Designing a minibinder against a serine acetyltransferase

A tryptophan on a helix near the N-terminus stood out at this site, with aromatic, aliphatic and basic side chains around it. The target was serine acetyltransferase from Nocardioides sp. S5, possibly just one domain of it, and the binder had 94 residues. All structures and binding effects here were computed, not measured.

Target sequence: MHRALYFYRIARWLHLRGLRRSATTITVFGRIVTGAWVPPSAVIGKNTTLGYGGSGVVIHHAAVIGDNCIICPGVLVGGRGSRTDQPSREVGLVAPVVGNNVNLWQGSKVLGGIRVGDGADIGVNAVVIHDVPAGRRVVAALGRHLD

Starting binder: SIAMAKRMARKGLRKLRRRAERLSKKGKKLSRREYRKGIRIIDKIIRESKRGRSADLDDDELELLLDVVPAVVAEDGDPEARTAFAGAILILLV

Backbone model:
Amino acid sequence: MHRALYFYRIARWLHLRGLRRSATTITVFGRIVTGAWVPPSAVIGKNTTLGYGGSGVVIHHAAVIGDNCIICPGVLVGGRGSRTDQPSREVGLVAPVVGNNVNLWQGSKVLGGIRVGDGADIGVNAVVIHDVPAGRRVVAALGRHLD
Amino acid sequence: SIAMAKRMARKGLRKLRRRAERLSKKGKKLSRREYRKGIRIIDKIIRESKRGRSADLDDDELELLLDVVPAVVAEDGDPEARTAFAGAILILLV
């Protein structure tokens, strides 16, 4: 489902052409409509989608996310202190660099200047603060019964 | 009103379509084939909108449609038209 990222794709297109105010306006409107904050300065590859409309998704302004990813509701792709408009690949890692074919399941957090390898699978509510090798699966602790 | 906004957006896209068709005969900035594909996408968006639906475009289709906009705007030298066309496209796709 590509519809939820139309706001980002069009805002990015304007942003790259120097129309920063127009790009910002569309990004803000996209947040109002979808509930997702996806700034035009972030790099998001082709065929990457927001699952279920992406409500509660927040993407860092310097984040890089590859092709064919799924970003589910409540996902945070966030930094750990530094601010820059440029993609992480160009100025050193201040925000995550997520590869291709990565699934970011509901509520997962990918934080800091880390790399998430191609084909990784970041499970529901998992909090990732270290690099994830390609193809690896990360899961959160399971709920437990209380006696 | 939402109905009025869509009607105005369709008018804007018809304007984009006419200019793209004119440029396709000249082959400037984009190939004739690229203009014709862009025009087909515009027609699909307008048709679905008149039926109360939104066209579903993949990323390549959206990118091609957006490439038509600067080709048309460069002929006019009106940078504000770029935002207006982008807005019209967004209104009809969402």

The binder faced the tryptophan, W13, with its third and fourth helices. A script chose the changes, all in the binder, and each round was built on and compared with the best design so far, the working design.

Round 1. D58K+L66I+R82P. D58 grazed target H2, L66 met W13 through side chain and backbone, and R82 lay against W13 and L19, near the target's R17. Bottom line: much poorer predicted binding. No reliable complex emerged. Proline may have disrupted helix 4, though the other changes could share the blame.

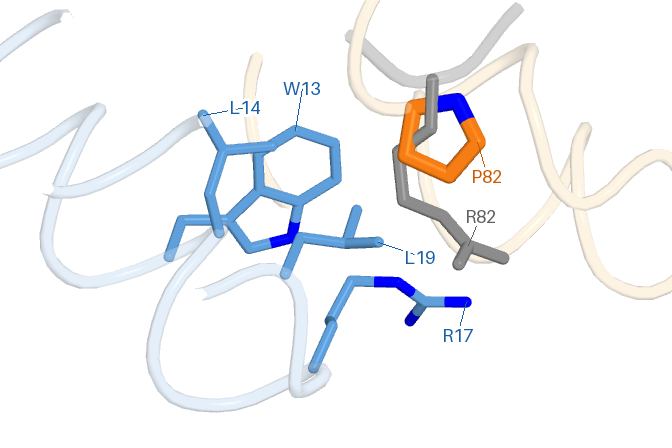
R82P beside target W13, L14, R17 and L19, with the old side chain gray, the new one orange and the target's residues blue. Only one of the repeated predictions is pictured each time, with dashes for its possible hydrogen bonds; only those that persist from model to model count as bonds in the text.

Round 2. R82L. The arginine rested on target W13 and L19, with its positive charge close to that of R17. With R82L, the binder's predicted hold tightened greatly. Leucine kept both nonpolar contacts, and binder P70 now reached R17. Removing the charge repulsion while still covering the hydrophobic patch probably explained the gain. This became the working design.

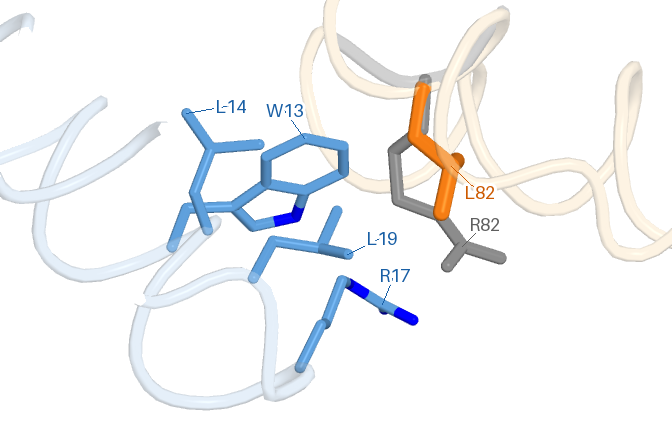
R82L with target W13, L14, R17 and L19.

Round 3. A55Q+P79G+L93D. A55 brushed target R3 and Y6, P79 touched L19, and L93 leaned on Y6. My guess from the modelling was that the trio weakened binding severely. The binder could not be placed with confidence. Trading two nonpolar contacts for a glycine and a charge was a plausible cause.

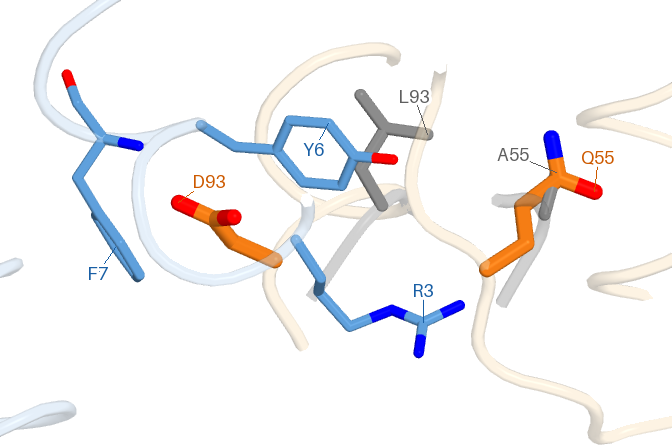
L93D and A55Q, laid onto the earlier design's pose, with target R3, Y6 and F7.

Round 4. P79R+A86I+L93M. P79 contacted target L19, A86 sat against W13 and L14, and L93 against Y6. Following these changes, the binder was expected to bind far less tightly. M93 kept Y6, but R79 found no lasting partner and I86 retained only W13. Binder V69, L82 and T83 also lost interactions, although L66 gained target I10. The bulkier isoleucine may have pushed the helices apart.

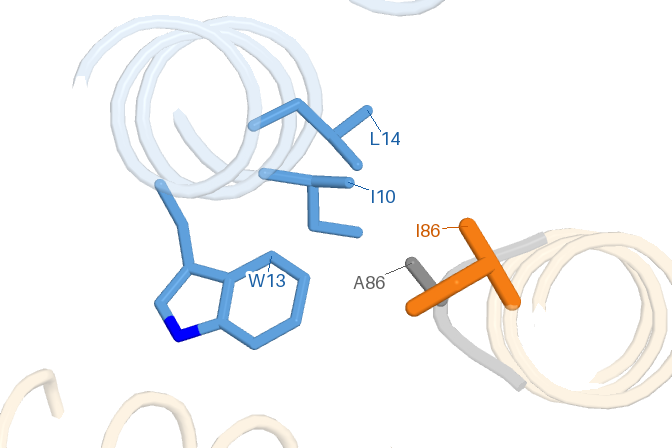
A86I with target I10, W13 and L14.

Round 5. D56E+E63R+L93F. D56 skimmed target H2, R3 and Y6, E63 formed a salt bridge with K46, and L93 touched Y6. Bottom line: far poorer computed binding. E56 stayed peripheral and F93 still met Y6, but the salt bridge vanished, as did binder S54's hydrogen bond and A86's contacts. Reversing the charge opposite a lysine was one likely cost.

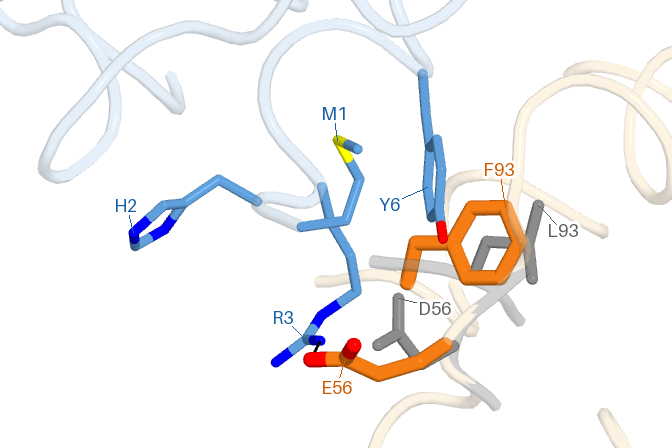
L93F and D56E with target M1, H2, R3 and Y6.

Round 6. P79K+L82M+A86G. P79 lay against target L19, L82 against W13 and L19, and A86 against W13 and L14. With these three, the modelled hold was essentially unchanged. K79 still touched L19, M82 met W13 and R17, and G86 only grazed I10 and W13, while binder P70 lost W13. Long, flexible side chains apparently sufficed at 79 and 82, unless gains and losses cancelled. The set was not kept.

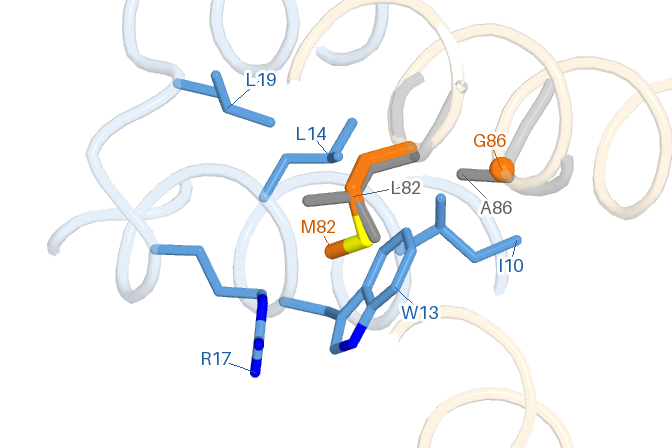
L82M and A86G with target I10, W13, L14, R17 and L19.

Round 7. V69L+A86S+V94E. V69 and A86 both contacted target W13, A86 also met L14, and V94 rested on Y6 and F7. My guess, going by the prediction, was much weaker binding. No dependable binding arrangement was found. Putting a hydroxyl and a carboxylate against hydrophobic surfaces may have hurt, but neither was tested alone.

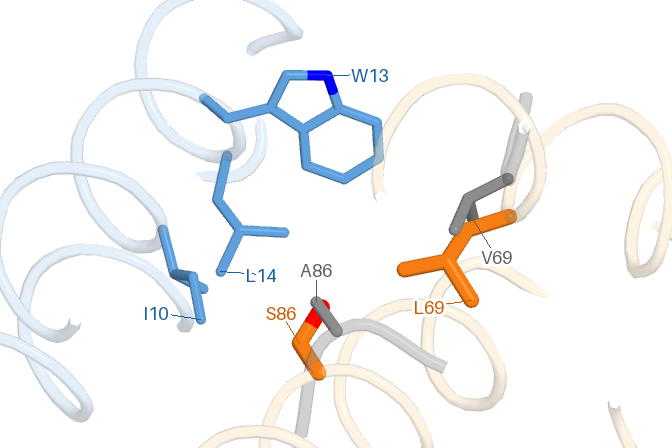
A86S and V69L with target I10, W13 and L14.

Round 8. G87V. This glycine in helix 4 had no consistent contact with the target. Following G87V, the binder was predicted to bind about as tightly as the working design. Valine made no lasting contact either, suggesting a position outside the interface. Glycine stayed.

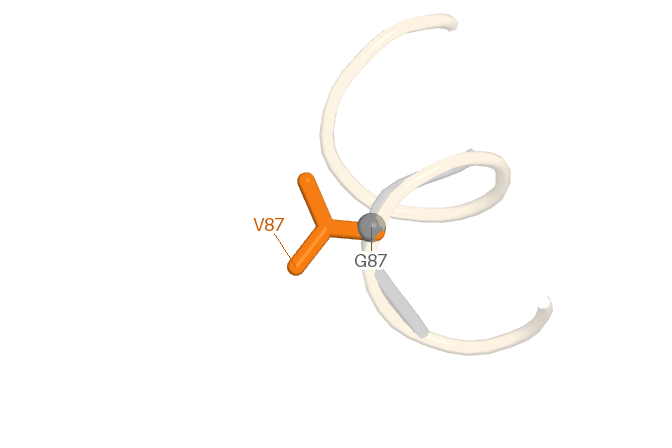
G87V, with no target residue close enough to be drawn.

Round 9. L57Y+P70D+A86G. L57's backbone hydrogen-bonded to target Y6, P70 touched W13 and R17, and A86 touched W13 and L14. Bottom line: improved predicted binding. D70 stayed against W13, hydrogen-bonded to it and formed a salt bridge with R17. Y57 kept the backbone bond, G86 made only glancing contact, and binder T83 settled against S22 while L62 lost Y6. The aspartate's polar pairings were the most appealing explanation, though it was never isolated. All three changes entered the working design.

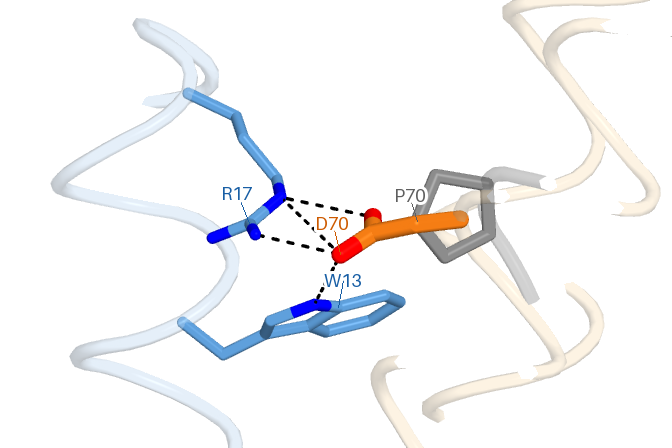
P70D with target W13 and R17.

Round 10. D58I+D59F+T83Y. D58 had no stable partner, D59 paired with target R9 and hydrogen-bonded to N47's backbone, and T83 hydrogen-bonded to and rested on S22. With this set, the computed hold loosened drastically. The model gave no trustworthy complex. Phenylalanine could not replace D59's polar bonds, and tyrosine was perhaps too large beside S22.

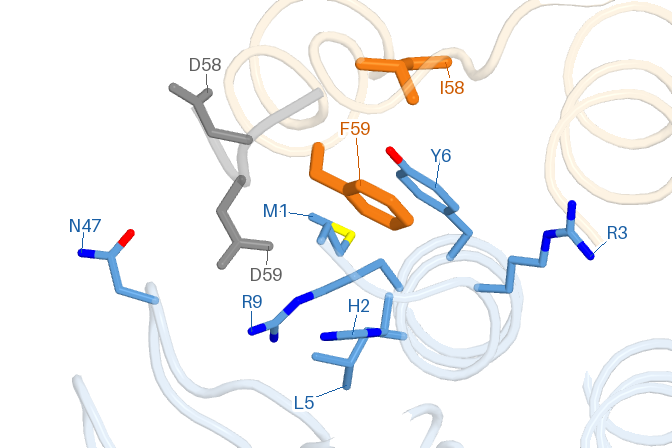
D59F and D58I, laid onto the earlier design's pose, with target M1, H2, R3, L5, Y6, R9 and N47.

Round 11. G86Y. The glycine lightly brushed target I10 and W13. My guess from the computed result was that G86Y weakened binding sharply. The binder's placement became uncertain. The helices probably approached too closely here to admit a ring, which fitted the earlier tolerance of alanine and glycine and the setback involving isoleucine.

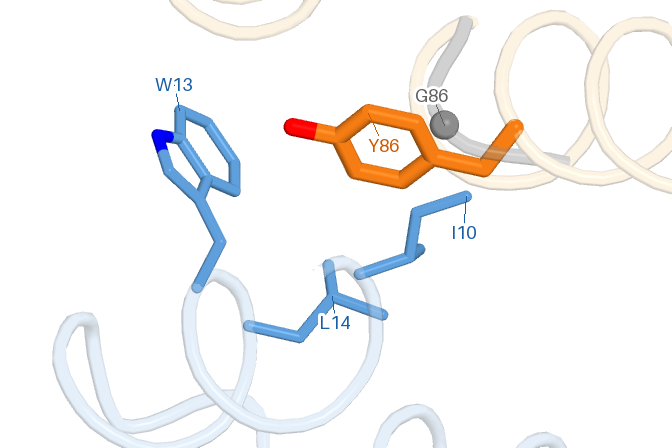
G86Y with target I10, W13 and L14.

Round 12. D60N+L66V+D70P. D60 formed a salt bridge with target K46, L66 lay against W13, and D70 engaged W13 and R17. Following these changes, the binder was expected to bind much less tightly. No convincing complex was predicted. Proline at 70 had been tolerated earlier, so I suspected the combined loss of two acids and a shorter side chain beside W13.

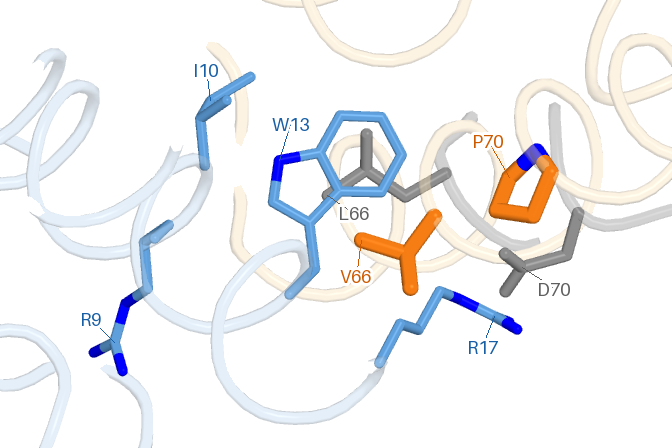
D70P and L66V with target R9, I10, W13 and R17.

Round 13. L62E. The leucine lay along target R9. Bottom line on L62E: far poorer predicted binding. Glutamate still touched R9 but formed no salt bridge, while binder Y57 and L66 gained contacts with Y6 and I10. The contacts alone did not explain the drop; partly burying an unpaired charge might have.

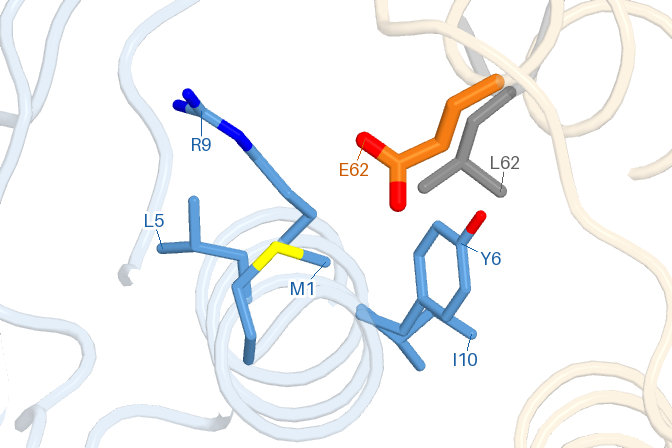
L62E with target M1, L5, Y6, R9 and I10.

Round 14. Y57D+D59N+L90I. Y57's backbone bonded to target Y6, D59 engaged R9 and N47, and L90 nestled among Y6, F7, I10 and I26. With these changes, the predicted hold loosened. N59 kept the N47 bond but lost the salt bridge, and I90 lost Y6. D57 touched Y6, as did binder L62, and D58 took over the backbone bond. These milder substitutions at 59 and 90 preserved most contacts, perhaps limiting the damage.

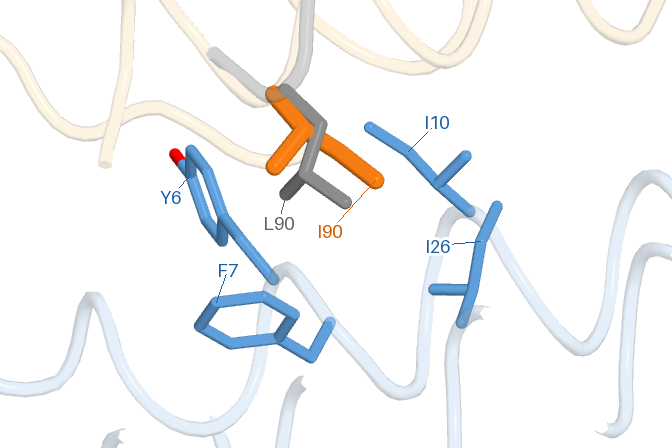
L90I with target Y6, F7, I10 and I26.

Round 15. L66V+T83Q+L90W. L66 contacted target W13, T83 bonded to S22, and L90 filled the hollow lined by Y6, F7, I10 and I26. My guess, based on the model, was far weaker binding. The binder found no well-defined position. Tryptophan may have overfilled the hollow, but L66V had also featured in round 12's large drop.

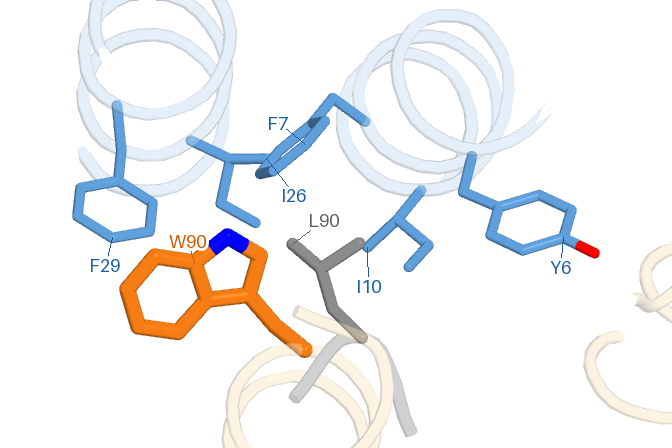
L90W with target Y6, F7, I10, I26 and F29.

Round 16. L93Y. The leucine leaned on target Y6. Following L93Y, the binder was predicted to bind far less tightly. Tyrosine still touched Y6, so the contacts offered no clear explanation. Leucine's shape may have mattered, since the sets containing aspartate, methionine or phenylalanine here also fared badly.

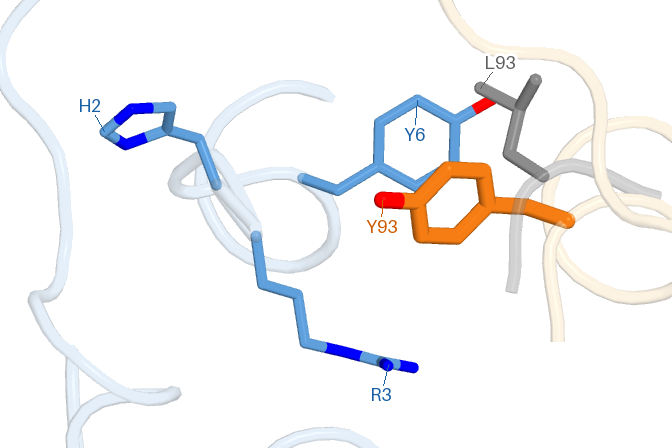
L93Y with target H2, R3 and Y6.

The best design overall came from round 9 and carried L57Y+P70D+R82L+A86G. Its predicted binding was far better than the starting binder's, with a confidently modelled interface.

Final binder: SIAMAKRMARKGLRKLRRRAERLSKKGKKLSRREYRKGIRIIDKIIRESKRGRSADYDDDELELLLDVVDAVVAEDGDPEALTAFGGAILILLV

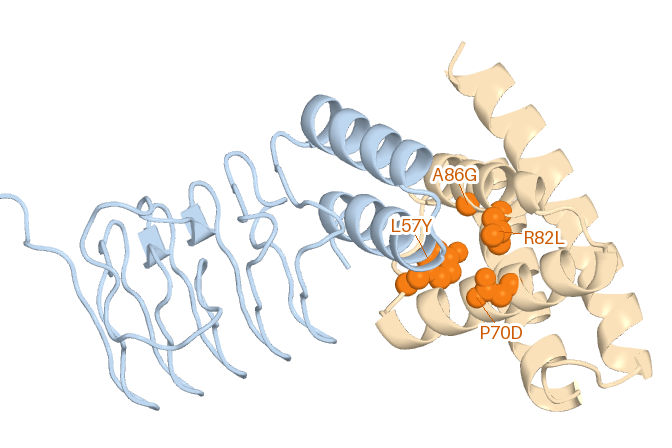
The whole final complex, with the target pale blue, the binder pale orange and side chains that differ from the start as orange spheres.

For this target, the predictions favored a closely fitted hydrophobic core. Binder L66, V69 and L82 surrounded target W13, while I89, L90, L93 and V94 covered the patch formed by Y6, F7, I10 and I26. Position 82 suited an uncharged, nonpolar side chain, 86 a tiny one, and 62 and 93 leucine.

Around that core, they favored binder acids facing target bases: D59 with R9, D60 and E63 with K46, and D70 with R17, plus T83's hydroxyl for S22. Those preferences rested on combined changes and were less certain. The clearest things to avoid were arginine at 82 beside the target's R17, tyrosine at 86 or 93, and glutamate at 62, even with a target arginine next to it.